Target: putative peptidoglycan binding protein from Rhodothalassium salexigens

Target sequence: MPRLATLSAHAKGLALCACLAFVAPSAAGFSDADGRFAVKGAGNMACSEFQETLGEKSVQFGVYAGWVAGYVTGLNQAETETYDLMGWHSVTSLLLAVDAYCSRVEDRPFHQAVGQVVALMGNDRLTAFSPSVTLGEGGEAVSVYAETVRRIKQKLKQRGFYDGAVNTEYDAATSEAIKAVQEQAQLRPTGLPDQPTLTALFLVD

Starting nanobody, numbered sequentially along its chain: EVQLVESGGGLVQAGGSLRLSCVASGIGYRPYYMAWYRQPPGNERDWVATIELFDTYIADSVKGRFTVSRDNAKNTLYLQMNSLEPEDTATYYCWDISNRIWGQGTLVTVSS

Modelled complex:
Amino acid sequence: MPRLATLSAHAKGLALCACLAFVAPSAAGFSDADGRFAVKGAGNMACSEFQETLGEKSVQFGVYAGWVAGYVTGLNQAETETYDLMGWHSVTSLLLAVDAYCSRVEDRPFHQAVGQVVALMGNDRLTAFSPSVTLGEGGEAVSVYAETVRRIKQKLKQRGFYDGAVNTEYDAATSEAIKAVQEQAQLRPTGLPDQPTLTALFLVD
Amino acid sequence: EVQLVESGGGLVQAGGSLRLSCVASGIGYRPYYMAWYRQPPGNERDWVATIELFDTYIADSVKGRFTVSRDNAKNTLYLQMNSLEPEDTATYYCWDISNRIWGQGTLVTVSS
Repeated sequence: MPRLATLSAHAKGLALCACLAFVAPSAAGFSDADGRFAVKGAGNMACSEFQETLGEKSVQFGVYAGWVAGYVTGLNQAETETYDLMGWHSVTSLLLAVDAYCSRVEDRPFHQAVGQVVALMGNDRLTAFSPSVTLGEGGEAVSVYAETVRRIKQKLKQRGFYDGAVNTEYDAATSEAIKAVQEQAQLRPTGLPDQPTLTALFLVD
Repeated sequence: EVQLVESGGGLVQAGGSLRLSCVASGIGYRPYYMAWYRQPPGNERDWVATIELFDTYIADSVKGRFTVSRDNAKNTLYLQMNSLEPEDTATYYCWDISNRIWGQGTLVTVSS
């Protein structure tokens, strides 16, 4: 109590409630004692309602995108050794994976589909801070983590497209190697690591 | 199983227009990442246009003459080709990027 109050008074504007003063922390306190938890906002909507928003940049699509971004942000804060659970995946890429999942199952709450997709996306997380870099210009520009650039170069080298140093610099040789991957995968030959390119590089042999 | 069927090809005079269609079929199929390629006689397939969830991209060689669009209700991808030139003569294919599926192709012949 005094420590929390002292911290709140010092920080000003930090609101802490009695729900923060826990005994014994059991490590695994997810949900209530019966495994129940409240789902907020768009998480309660049906998969089918979400799917109706795809294909147009609308306020309704934005509601689902915002929900997923918030959900992943919460996981990033709660999971140990996790800076970004999504790694190289974009929010839009995650939403398309949720759409694919929703199409294969009986209609269900959006939050359940998101949870399944996040659990299945594998171990691409960043375990430590990485700055972002912007590659390319204008409408072709791509923003990725510097660590993702390093992982791109590592994967390109493993697959025989790249022979240079594995670092965080997106150099001309890296761009040419990406073009070769794009051409082989029948993608736009931009030399930039957009989401379809990263999918072809990291998930498809 | 997902299938892509192109249509709308044919013979057209230089300066003319055609609209190609690519109808996607399959249970639960949503073709959000799609492309058009073309294969001129005796050559390899060349990228023409891509449509993503919200954005479209057109190859420099046809920019300003071709546009790509989608009708989600019909699961149909379109390529509108205007101001056609003899060098646009090719078999045009649609390509599903996510599922890596080609259509069968539709032939476009542009006469001078």

All structures here are modeled, so every effect on binding is a prediction rather than a measurement.

## Mutant 1

Problem: What does L53Q + Y57F do in the binder's CDR2?

Solution: This mutant is expected to be a much weaker binder than the parent sequence, and it cannot be docked reliably. The parent's Leu53 rests against target Phe61 and Leu96, and its Tyr57 against target Glu140 and Arg188. Polar glutamine may suit the greasy patch poorly, or the lost tyrosine hydroxyl may matter.

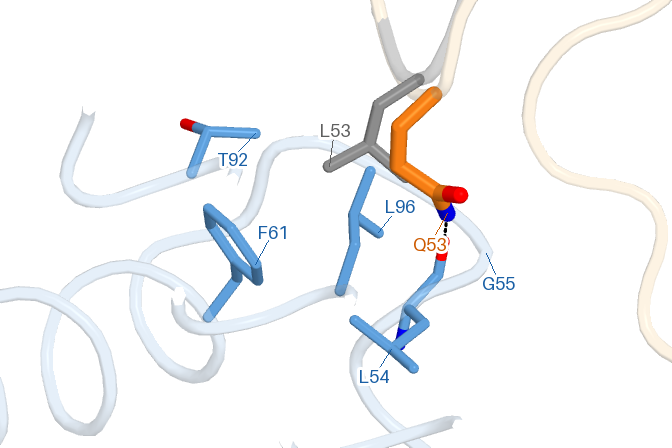
L53Q near target Phe61, Thr92 and Leu96, with the old side chain gray, the new one orange and target residues blue. Each close-up shows one of several predicted models, with close polar atoms joined by dashes; some don't hold up in repeat predictions, and the text doesn't count them.

## Mutant 2

Problem: How does Y32L + T50R, spanning CDR1 and CDR2, fare?

Solution: Expect a far weaker binder, with no dependable placement. In the parent, Tyr32 covers target Leu54 and Leu96, while Thr50 meets target Arg188. Setting one arginine beside another could cause repulsion, though losing the aromatic ring may also hurt.

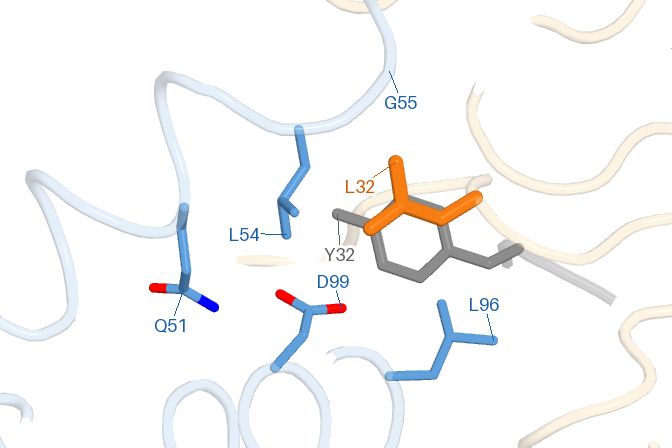
Y32L beside target Leu54, Leu96 and Asp99.

## Mutant 3

Problem: What follows from G28V + R100Y, in CDR1 and CDR3?

Solution: A much weaker binder is expected, and its position is uncertain. The parent's Gly28 only grazes target Ser103, as its Arg100 does target Val204. Such marginal contacts do not explain the drop.

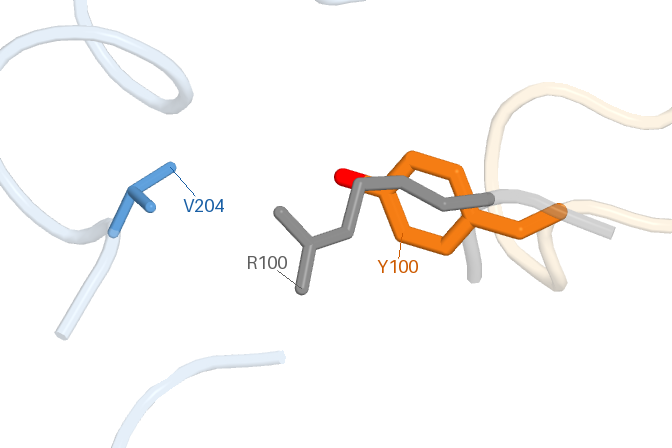
R100Y next to target Val204.

## Mutant 4

Problem: What about G28Q + F54D, in CDR1 and CDR2?

Solution: This pair is also expected to bind far more weakly, without a trustworthy docking. Binder Gly28 has little contact to lose, but binder Phe54 lies across target Gly55, Glu56, Lys57 and Phe61. Aspartate would remove that ring and bring negative charge near Glu56, a plausible but unisolated cause.

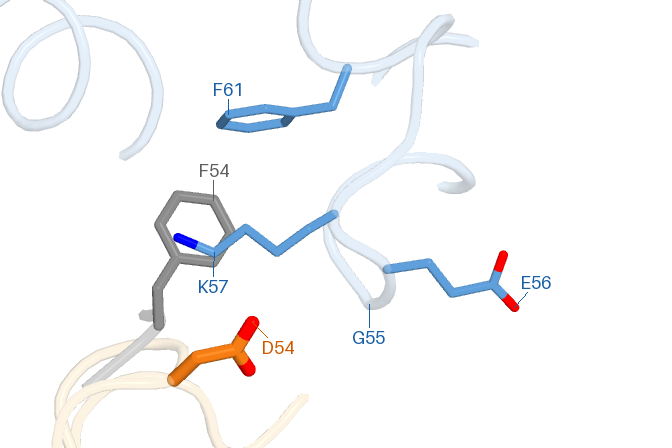
F54D with target Gly55, Glu56, Lys57 and Phe61.

## Mutant 5

Problem: What does S98Y do in CDR3?

Solution: It is expected to make a stronger binder. Binder Ser98 has no lasting contact, whereas tyrosine reaches target Pro196 and Thr199, probably burying more surface with its ring. S98Y joins the parent sequence.

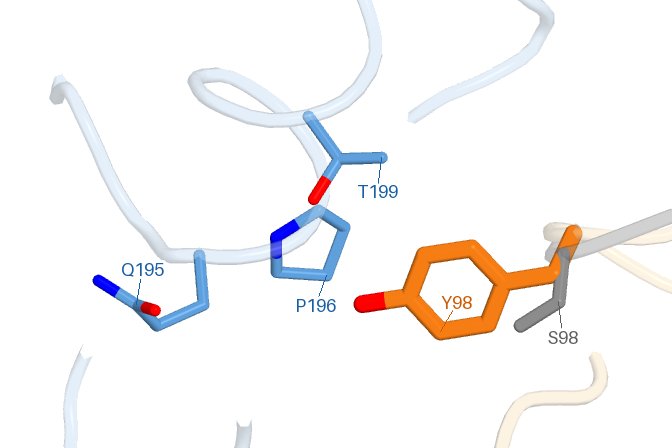
S98Y near target Gln195, Pro196 and Thr199.

## Mutant 6

Problem: How does E52Y in CDR2 compare with the parent sequence?

Solution: The mutant is expected to be a weaker binder. Binder Glu52 sits near the like-charged target Asp194 but forms a salt bridge with target Arg188. Tyrosine trades both for contact with target Thr92, Leu96 and Pro196. Binder Tyr33 and Leu53 lose hold of Leu96, and new backbone hydrogen bonds elsewhere apparently fail to compensate.

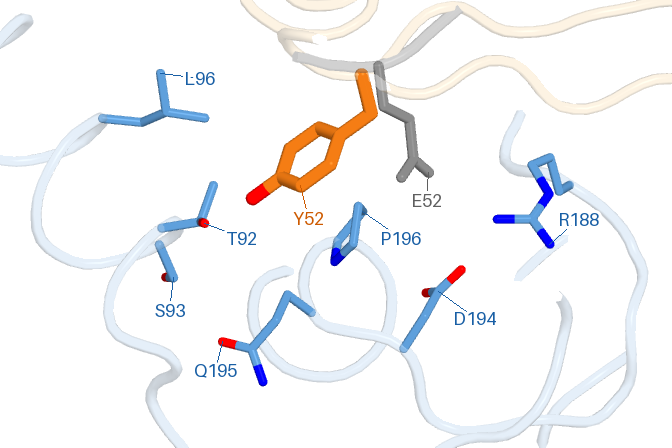
E52Y among target Thr92, Leu96, Arg188, Asp194 and Pro196.

## Mutant 7

Problem: What happens with E52Y + I97L, which adds a CDR3 edit?

Solution: The result is expected to be a much stronger binder. Binder Tyr52 lies against target Leu96 and Pro196, and binder Leu97 touches target Leu187 just as isoleucine does. Binder Tyr32 gains a hydrogen bond to target Asp99. Binder Tyr33 leaves Leu96 for Leu187 and bonds to the target's Arg188 backbone.

Since E52Y alone loses ground, leucine's different branching may let the aromatic rings settle better, although I97L is untested alone. Both edits are carried forward.

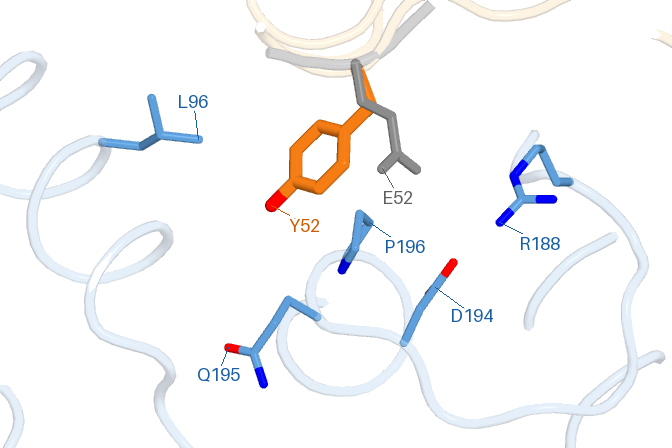
E52Y beside target Leu96, Arg188 and Pro196.

## Mutant 8

Problem: How does CDR1 respond to Y32M + Y33W?

Solution: Expect much weaker binding, with no convincing arrangement of the complex. The parent's Tyr32 hydrogen-bonds to target Asp99, and its Tyr33 to the target's Arg188 backbone. Both hydroxyls disappear, and tryptophan may be too bulky beside target Leu187 and Pro196.

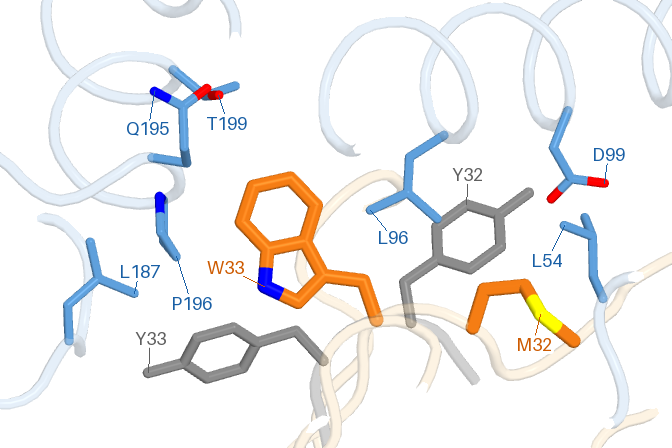
Y32M + Y33W near target Leu96, Asp99, Leu187 and Pro196.

## Mutant 9

Problem: What is the effect of Y32G alone?

Solution: A weaker binder is expected. Glycine gives up the tyrosine's contact with target Leu96 and its hydrogen bond to target Asp99. Binder Arg30 picks up target Gln51 and Ser103, seemingly too little to replace the ring.

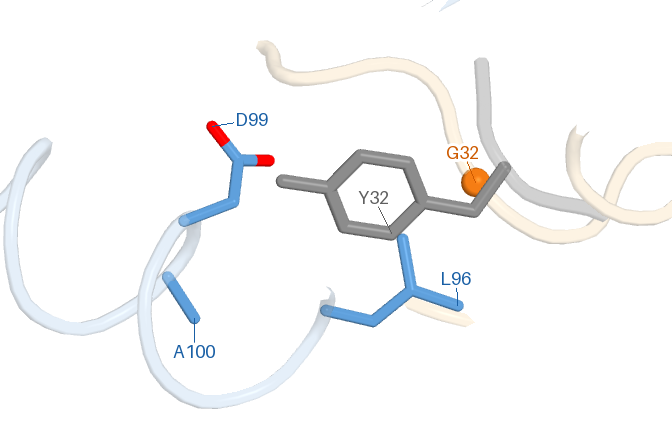
Y32G opposite target Leu96, Asp99 and Ala100.

## Mutant 10

Problem: Where does Y32N + Y52I lead?

Solution: It is expected to give a far weaker binder. Binder Asn32 keeps the hydrogen bond to target Asp99, and binder Ile52 still touches target Pro196, but neither reaches target Leu96. Binder Tyr33 also loses its backbone hydrogen bond. This suggests that the bond to Asp99 cannot stand in for aromatic coverage.

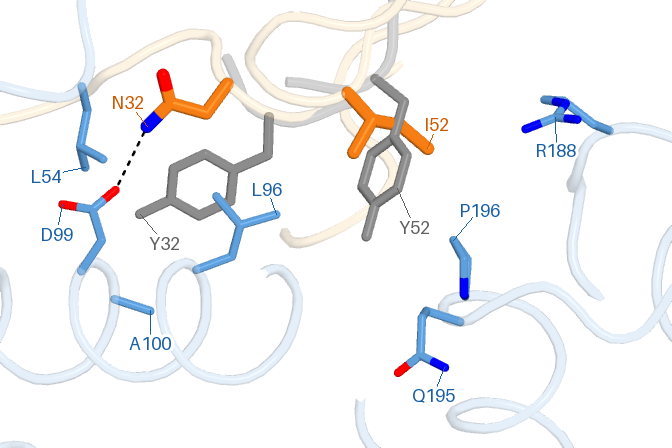
Y32N + Y52I around target Leu96, Asp99 and Pro196.

## Mutant 11

Problem: What does Y32G + L97F yield?

Solution: This mutant is expected to bind about as well as the parent sequence, which stays. Binder Gly32 merely brushes target Leu96, while binder Phe97 extends beyond target Leu187 to Pro196, Thr199 and Ala200. Binder Arg30 also gains contacts. Because Y32G alone is a setback, the larger hydrophobic side chain at 97 appears to offset it.

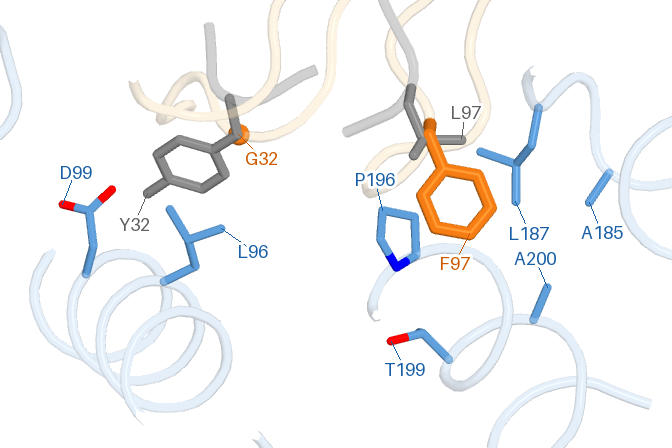
Y32G + L97F with target Leu96, Leu187, Pro196, Thr199 and Ala200.

## Mutant 12

Problem: How does Y32L + Y57H compare?

Solution: It is expected to be a much weaker binder. Binder Leu32 touches target Leu54, Leu96 and Asp99, but its side chain cannot hydrogen-bond. Binder His57 stays against target Arg188 and adds hydrogen bonds to it and to target Glu140, while binder Tyr33 loses its bond to the Arg188 backbone. The contacts do not clearly account for so large a fall.

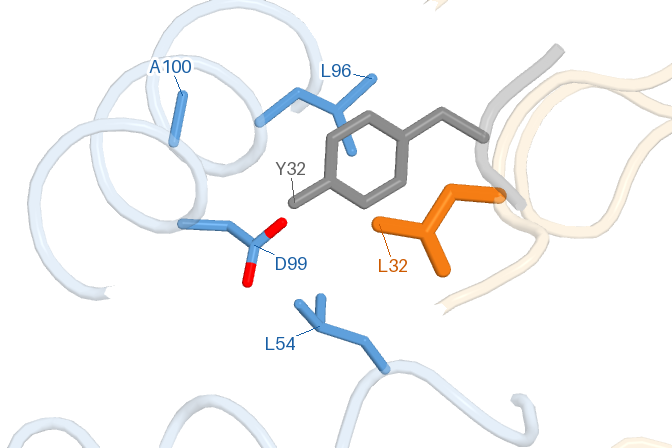
Y32L near target Leu54, Leu96 and Asp99.

## Mutant 13

Problem: What comes of R30Y + T50Q, in CDR1 and CDR2?

Solution: Far weaker binding is expected, and the model finds no reliable fit. Tyrosine cannot reproduce the salt bridge from binder Arg30 to target Asp99. Glutamine, longer than binder Thr50, may crowd target Arg188. Either could be responsible.

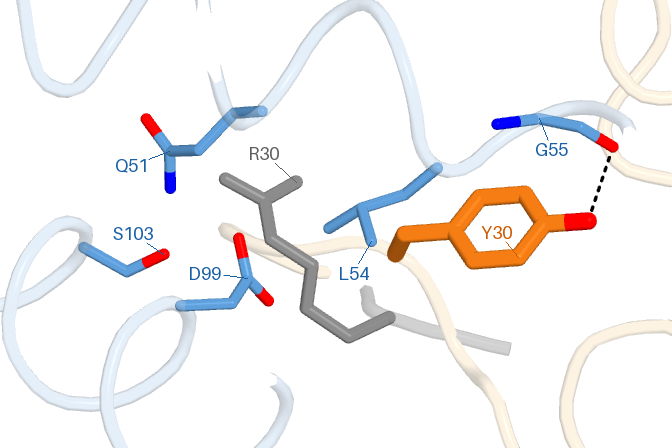
R30Y beside target Gln51, Asp99 and Ser103.

## Mutant 14

Problem: What does F54G do in CDR2?

Solution: Expect a weaker binder. The binder's phenylalanine lies against target Glu56, Lys57 and Phe61, whereas glycine makes no sustained contact. A new salt bridge from binder Asp55 to target Lys57 apparently does not repay the lost ring.

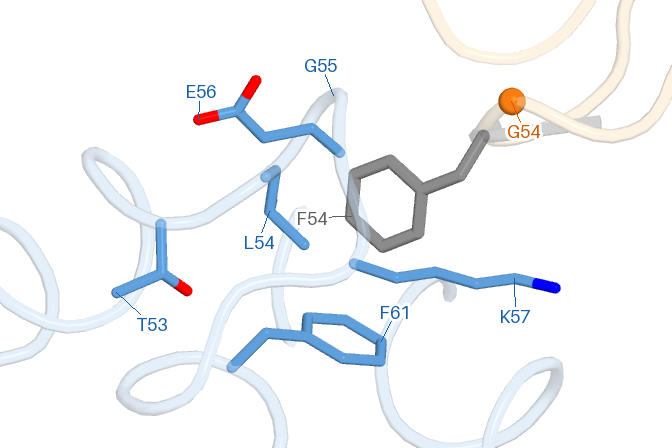
F54G opposite target Glu56, Lys57 and Phe61.

## Mutant 15

Problem: What does G28K + Y29L do in CDR1?

Solution: This mutant is expected to be a stronger binder, and both edits are kept. Neither position steadily touches the target before or after, so the effect may come through loop shape. Binder Pro31 now meets target Leu54 and Asp99, and binder Tyr52 reaches target Gln195. Some contacts lapse, including binder Thr50 with target Arg188.

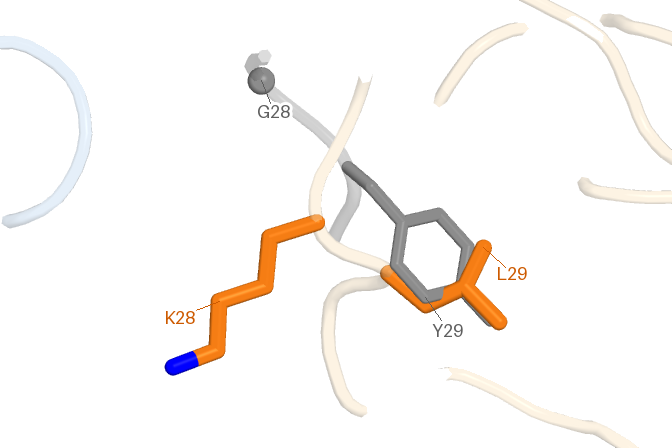
G28K + Y29L with the old binder overlaid on the new pose, and no target residue near enough to show.

## What the target wants

The best design carries G28K + Y29L + E52Y + I97L + S98Y. It has a confidently modeled interface and is expected to be a much stronger binder than the start.

Final sequence: EVQLVESGGGLVQAGGSLRLSCVASGIKLRPYYMAWYRQPPGNERDWVATIYLFDTYIADSVKGRFTVSRDNAKNTLYLQMNSLEPEDTATYYCWDLYNRIWGQGTLVTVSS

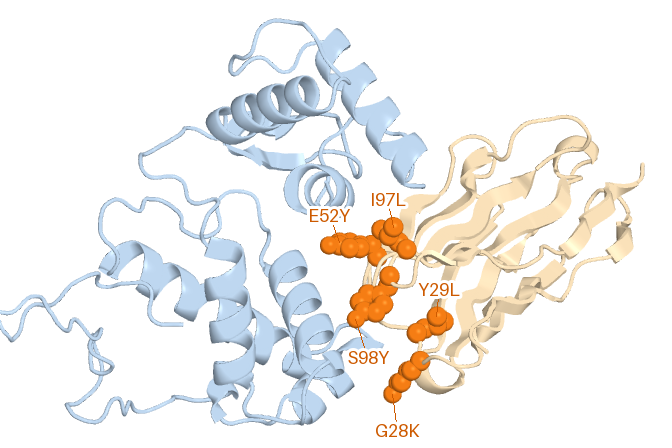
The whole final complex, with the target pale blue, the binder pale orange and the changed side chains as orange spheres.

The predictions favor aromatic and hydrophobic coverage of two target patches. Binder Tyr32, Tyr52 and Leu53 surround target Leu96, with binder Phe54 against nearby Phe61. Binder Tyr33 and Tyr52 cover target Pro196, and Tyr33 also meets target Leu187. In CDR3, they favor leucine at 97 alongside Tyr52, with phenylalanine a possible alternative, and tyrosine at 98, which ends up against target Ala100.

Polar contacts complete the modeled interface. Binder Arg30 pairs with target Asp99, and binder Tyr33, Tyr37 and Trp95 hydrogen-bond to the target backbone at Arg188 or Gln186. Binder Trp47 and Tyr57 lie against that arginine, and binder Trp102 against the glutamine.

The predictions argue against stripping the rings from binder positions 32 and 54, or introducing Tyr52 without Leu97. Polar residues at 53, longer ones at 50 and replacements for Arg30, Tyr33 or Tyr57 also look risky, though that evidence comes only from paired edits.